A binder for this site on the small ribosomal subunit protein uS10, from Bilateria, faces a mixed chemical problem. The surface consists of strands and adjoining loops on which nonpolar side chains lie among polar and charged ones, and any polar group buried there must be compensated for the water it loses.

The target sequence is: MSMAEKKPEVPQISAKNWVRITLTAANVKPLEVVSADLIKRAKDQNLRVKGPVRMPTKILRITTRKTPCGEGSKTWDRFQMRIHKRVIDLLSTDEAAQQLKHIYLEPGVNCDVKVAGDA

The binder is a nanobody, which starts as: QVQLQESGGGLVQPGGSLRLSCAASGFSNYKIVFGWVRQAPGEGREWVSAIIQLVGSAYYADSVKGRFTIARDNVKNTLYLLMDSLKSDDTAVYYCARADIDEDTMKLEFSYWGQGTQVTVSS

Folding the sequences together gives this model.
């Protein structure tokens, strides 16, 4: 029997792509909770997981005038906040990625999700 | 293309209240700070309040803490500044502002603001 050309049956399996998830927060505790939950759910779905990568903490500084009243000399005030960042890579289908987005909606944590095409 | 349009300024007596509104776009970019900057006559510009999207929190200058509240409506693409217990020192032109965060330096490197709205607190 020669190799039969059976082209018309296209599987409806979503292709897997690398998905990069970047989590940022001012507080480490909610960041760790979200990171752990995301990784656990990805592993429960047997997805290939890289991370979490703990990026160096950066400090955001904002300078403003401290005293509004009309004394002669004015002092500038500065406040700072720590920005904590975690990166997690998943080899995921579109369906799995959509379900994982549900997890990202924690207060105080920013979640940025990019699907590979070189992201 | 950044478009910022302020409204809601006016004349008010001390102890009064105002709500400033700002039509703005670009709230989806987490590396952007949206907020309010004011400039009193003869003074430099200063940040009054800001929403720092990168961490989902707000900043307030010490001079306005407890009196001013910043809020954002993502559906209407509108930024608000609710001003209570106004003092004559709050008299200024108020600008809705956007600043970009430079992740390498963690400084506010670049600012856009609108035309401004006058707030006058006069006895």
């Amino acid at each position: 029997m020669s190799m039969a050309e059976k082209k018309p049956e296209v599987p409806q399996i979503s292709a897997k792509n690398w998905v990069r998830i970047t989590l940022t927060a001012a507080n480490v505790k909610p960041l760790e909770v979200v990171s752990a939950d995301l990784i656990k759910r990805a592993k429960d779905q047997n997805l290939r997981v890289k991370g979490p990568v703990r990026m160096p903490t950066k400090i955001l500084r904002i300078t403003t005038r401290k005293t509004p009243c009309g004394e002669g000399s004015k002092t500038w005030d500065r406040f700072q906040m720590r920005i904590h960042k975690r990166v997690i890579d998943l080899l995921s289908t579109d369906e799995a990625a959509q379900q994982l987005k549900h997890i990202y909606l924690e207060p105080g944590v920013n979640c940025d999700v990019k699907v590979a095409g070189d992201a | 293309q950044v478009q910022l349009q302020e409204s809601g300024g006016g004349l008010v007596q001390p102890g009064g209240s105002l709500r400033l509104s700002c039509a703005a776009s670009g709230f989806s970019n987490y590396k952007i700070v949206f907020g309010w900057v004011r400039q009193a006559p003869g003074e430099g510009r200063e940040w009054v309040s800001a929403i720092i999207q990168l961490v989902g929190s707000a900043y307030y200058a010490d001079s306005v803490k407890g009196r001013f509240t910043i809020a954002r409506d993502n559906v209407k693409n509108t930024l608000y500044l609710l001003m209570d217990s106004l003092k004559s020192d709050d008299t200024a032109v108020y600008y809705c502002a956007r600043a970009d965060i430079d992740e390498d330096t963690m400084k506010l490197e670049f600012s856009y603001w609108g035309q401004g709205t006058q707030v006058t607190v006069s006895s």

Residues are numbered sequentially along each chain, not by an antibody scheme. Every structure and every effect on binding described here comes from computation rather than experiment. Each variant is built on the incumbent, the best design so far, and compared with it.

The first variant carries p.Tyr30Pro in CDR1, an edit predicted to harm binding. The binder's Tyr30 rests against the target's Asn110 and Asp112, whereas the proline variant cannot be placed reliably. Proline removes the aromatic ring and restricts the backbone, and either change might be responsible.

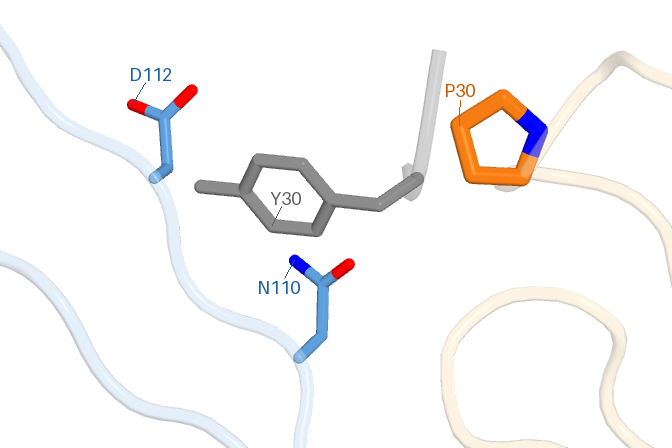
The edit p.Tyr30Pro is shown near target Asn110 and Asp112, with the old side chain gray, the new one orange and target residues blue. Throughout, dashed lines are the polar contacts of just the one model drawn; the description keeps to bonds found in a majority of the models.

Combining p.Val55Asn and p.Tyr59Phe in CDR2 produces looser predicted binding than the incumbent's. Binder Val55 contacts target Ala25, Ala26, Met81 and Ile83, while binder Tyr59 lies against target Ile62, Thr64 and Phe79. The variant has no dependable binding geometry. A polar amide may suit valine's nonpolar surroundings poorly, but its effect cannot be separated from the loss of the tyrosine hydroxyl.

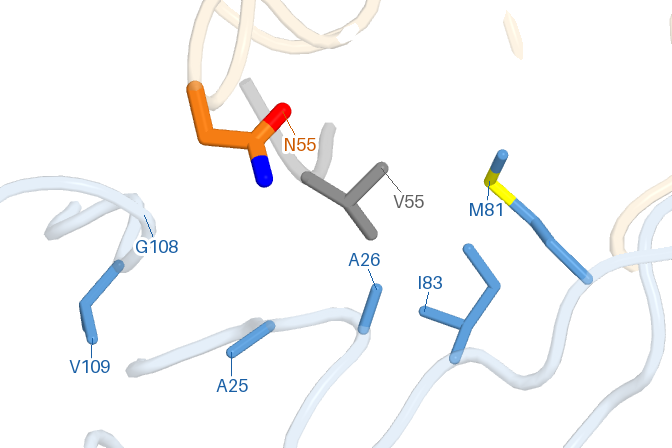
The edit p.Val55Asn is laid onto the earlier pose, near target Ala25, Ala26, Met81 and Ile83.

If p.Val55Ile is engineered into the binder, the target is expected to find it a far looser partner. Isoleucine keeps valine's nonpolar, branched character and adds just one carbon, yet the model no longer settles on a pose. This suggests that the space beside target Ala25 and Ala26 has little room to spare.

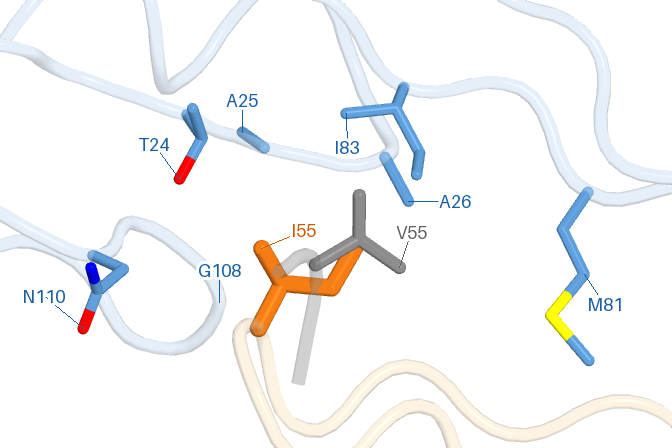
The edit p.Val55Ile is shown among target Ala25, Ala26, Met81 and Ile83.

Against the incumbent, p.Met106Val in CDR3 likely loses on predicted binding. Binder Met106 reaches across target Lys58, Ile59, Leu60 and Ile83, and its backbone hydrogen-bonds to that of target Arg61. Short, branched valine probably cannot cover the same surface, although its placement is uncertain.

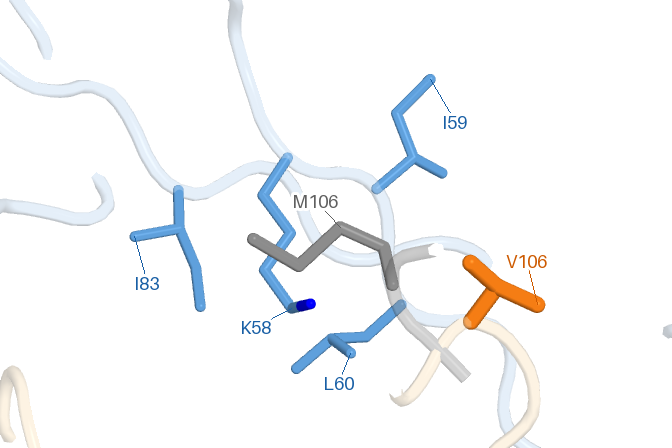
The edit p.Met106Val is shown with target Lys58, Ile59, Leu60 and Ile83.

For binding to the target, the CDR3 pair p.Ile101Tyr and p.Asp104Tyr is computed to be harmful. In the incumbent, Ile101 leans on target Leu60 and Asp104 only grazes target Lys58. Two bulky rings may be hard to accommodate, but no trustworthy pose emerges, and neither edit can be blamed individually.

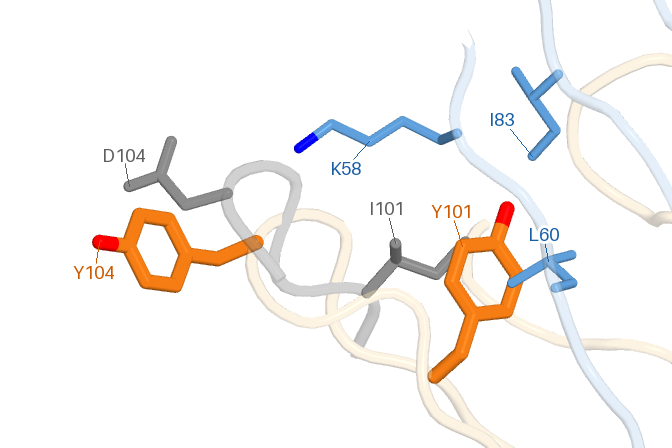
The edits p.Ile101Tyr and p.Asp104Tyr are shown near target Lys58, Leu60 and Ile83.

Pairing p.Tyr30Pro with p.Leu108Ala in CDR3 produces roughly equivalent predicted binding. Binder Pro30 makes no lasting target contact. At binder position 108, leucine's contact with target Ile62 gives way to backbone hydrogen bonds with target Arg61 and Thr63. The pose shifts, adding contacts with target Phe79 but breaking the hydrogen bond from binder Leu54 to target Thr24. Since proline alone is unfavorable, alanine appears to offset it. The starting design remains the incumbent.

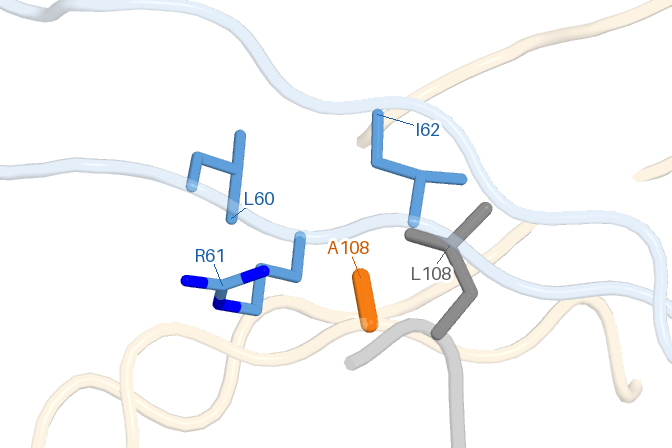
The edit p.Leu108Ala is shown beside target Leu60, Arg61 and Ile62, with the old binder laid onto the new pose.

With p.Leu108Ala alone, the target is predicted to find the binder a tighter partner. Alanine again trades side-chain contact with target Ile62 for backbone pairing with Arg61 and Thr63. As the pose shifts, binder Phe110 also pairs with the Thr63 backbone and binder Ile52 moves from target Leu60 to Ile62, while the salt bridge between binder Glu43 and target Arg65 is lost. The smaller side chain plausibly lets CDR3 lie along the target strand, as neighboring strands do in a sheet. This variant becomes the incumbent.

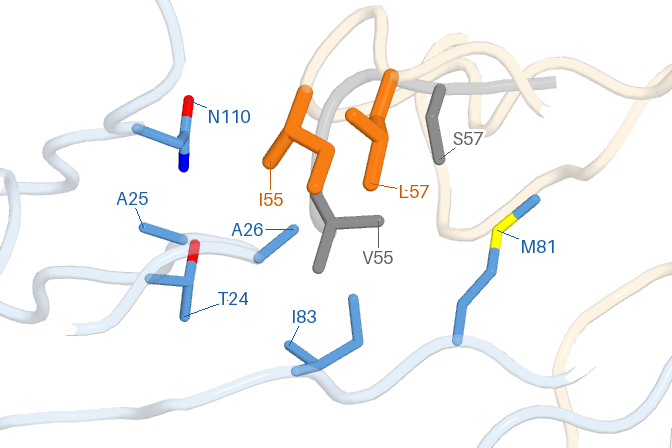
The edits p.Val55Ile and p.Ser57Leu are shown near target Ala25, Ala26, Met81 and Ile83.

Correction of order: the variant carrying p.Val55Ile and p.Ser57Leu in CDR2 comes just before that change of incumbent, and against the starting design it likely loses by a wide margin on predicted binding. Binder Ser57 only brushes target Met81, which Val55 also contacts, and enlarging both leaves no credible pose. Isoleucine alone gives a large loss, so the leucine's contribution is unclear. Only p.Leu108Ala is carried forward.

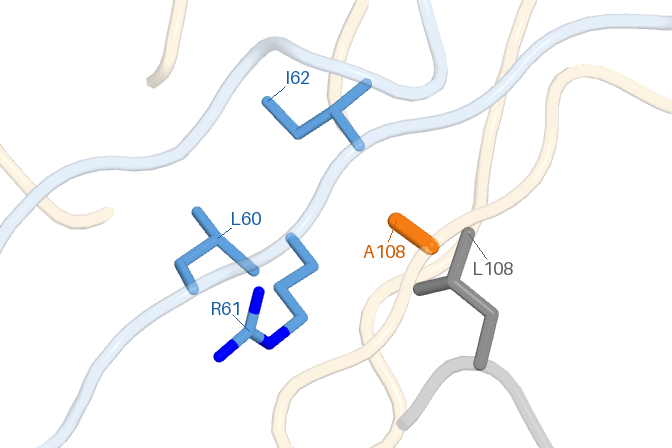
The edit p.Leu108Ala is shown with target Leu60, Arg61 and Ile62.

For binding to the target, p.Gly56Asn in CDR2 is predicted to be beneficial. Glycine offers only a backbone hydrogen bond to target Gly108. Asparagine preserves it, adds hydrogen bonds to the backbone of target Glu106 and Val109, and rests against target Asn110. An amide can both donate and accept hydrogen bonds, which probably suits this loop's exposed backbone. Elsewhere, binder Arg45 gains a backbone bond with target Lys66, and binder Tyr30 loses touch with Asn110. The edit joins p.Leu108Ala in the incumbent.

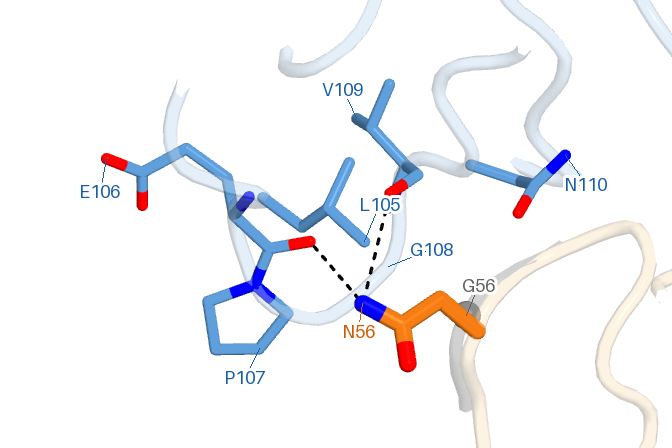
The edit p.Gly56Asn is shown against target residues Leu105 through Asn110.

Compared with this incumbent, p.Glu109Lys in CDR3 produces about the same computed binding. Binder Glu109 forms a salt bridge with target Arg65 and lies against target Trp76, and lysine retains only the tryptophan contact. Tolerance of a reversed charge suggests that the bridge contributes little overall. The edit is not kept.

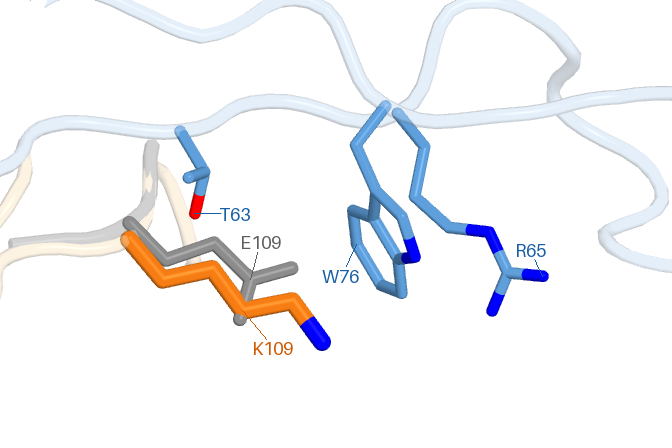
The edit p.Glu109Lys is shown near target Thr63, Arg65 and Trp76.

If p.Ala108Tyr is introduced, the target is expected to find the binder a looser partner. Tyrosine keeps the backbone pairing with target Arg61 and Thr63 and adds contact with Leu60, Arg61 and Ile62. However, a further hydrogen bond to Thr63 disappears, as do the contacts of binder Val33, Val37 and Arg45 with target Ile62, Thr64 and Lys66, respectively. As with leucine, bulk here seems to cost more along the strand than it gains locally.

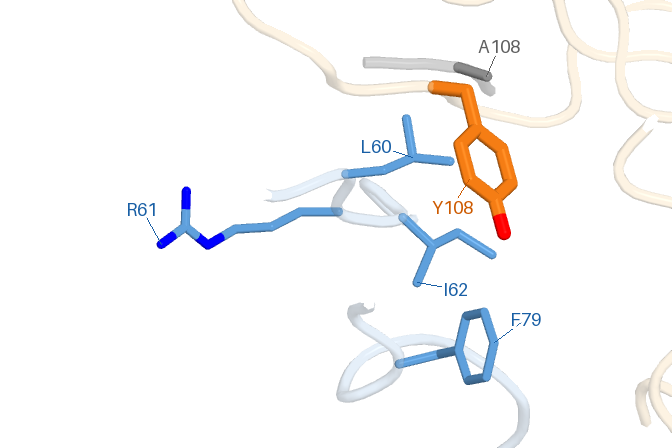
The edit p.Ala108Tyr is shown with target Leu60, Arg61, Ile62 and Phe79.

Against the incumbent, p.Leu54Gln in CDR2 likely loses on modelled binding. Glutamine retains leucine's backbone hydrogen bond to target Thr24 and its contact with target Ile83, but no longer nestles against Thr24. Binder Met106 also parts from Ile83. A nonpolar side chain apparently holds this cluster together better than an amide.

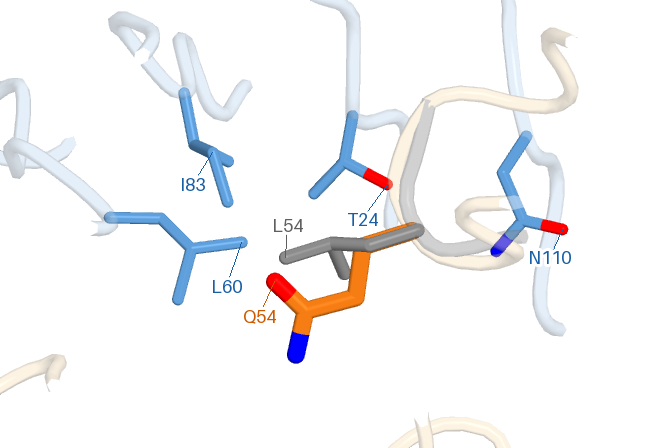
The edit p.Leu54Gln is shown near target Thr24, Leu60, Ile83 and Asn110.

The edit p.Val55Tyr is predicted to be very harmful to binding. Valine now contacts target Ala25, Ala26 and Met81. Tyrosine keeps the alanines, exchanges Met81 for Ile83, and both touches and hydrogen-bonds to target Thr24. Despite some gains elsewhere, binder Ile52 loses target Ile62 and Phe79, and binder Tyr30 loses target Asp112. The ring probably displaces its neighbors, consistent with the tight space inferred from isoleucine.

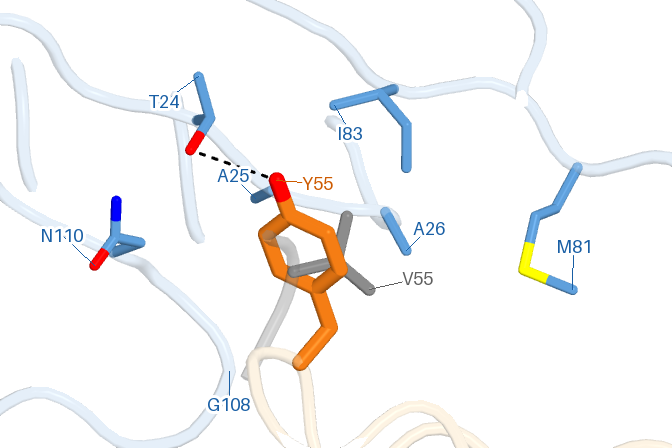
The edit p.Val55Tyr is shown among target Thr24, Ala25, Ala26, Met81 and Ile83.

Introducing p.Tyr30His produces predicted binding about equal to the incumbent's. Tyrosine at this stage rests only on target Asp112, and histidine merely skims target Asn110. The tyrosine contact therefore seems to be worth little in this background, and the incumbent stands.

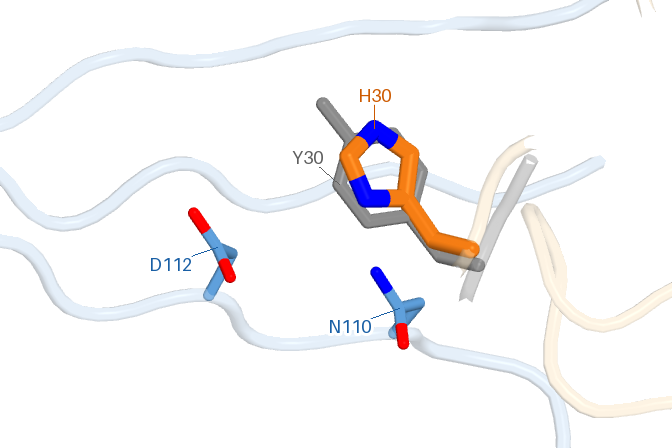
The edit p.Tyr30His is shown beside target Asn110 and Asp112.

If p.Tyr30Ser and p.Lys31Tyr are engineered into CDR1 together, the target is predicted to find the binder a tighter partner. Binder Ser30 replaces tyrosine's contact with target Asp112 by hydrogen bonds to both Asn110 and Asp112. Neither lysine nor tyrosine at binder position 31 holds a persistent contact, and binder Val37 and Ile52 lose touch with target Thr64 and Phe79, respectively. A small hydroxyl side chain plausibly suits the polar pair, but no variant isolates either edit. Both are kept.

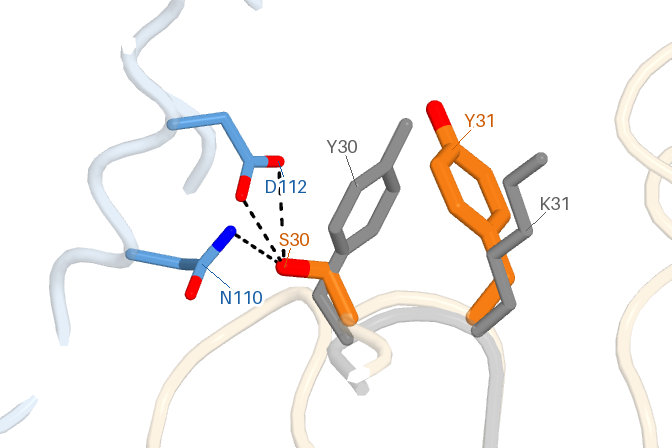
The edits p.Tyr30Ser and p.Lys31Tyr are shown near target Asn110 and Asp112.

The best design overall carries p.Tyr30Ser, p.Lys31Tyr, p.Gly56Asn and p.Leu108Ala. Its interface is modelled with confidence, and its predicted binding is far better than that of the start.

Its sequence is: QVQLQESGGGLVQPGGSLRLSCAASGFSNSYIVFGWVRQAPGEGREWVSAIIQLVNSAYYADSVKGRFTIARDNVKNTLYLLMDSLKSDDTAVYYCARADIDEDTMKAEFSYWGQGTQVTVSS

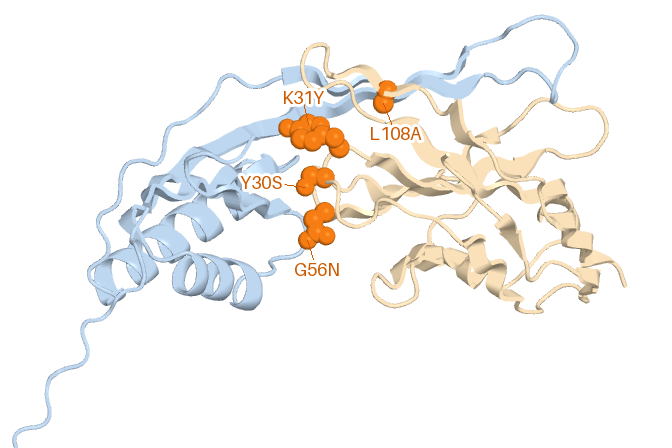
The whole final complex is shown with the target pale blue, the binder pale orange and the side chains that differ from the start as orange spheres.

The predictions favor a binder whose CDR3 backbone pairs with the target strand at Arg61 and Thr63, with a small alanine at binder position 108 and a long, flexible methionine at 106. In CDR2 they favor nonpolar Leu54 against target Thr24 and Ile83, compact Val55 against target Ala25, Ala26 and Met81, and the amide of Asn56 facing the target loop backbone. Binder Ser30, tested only alongside Tyr31, offers hydrogen bonds to target Asn110 and Asp112, while the charge at binder position 109 appears to matter little.

The predictions disfavor larger side chains at binder positions 55 and 108, glutamine at 54, valine at 106, proline at 30, and paired tyrosines at 101 and 104. On this surface, close fit and well-placed hydrogen bonds fare better in the models than added bulk.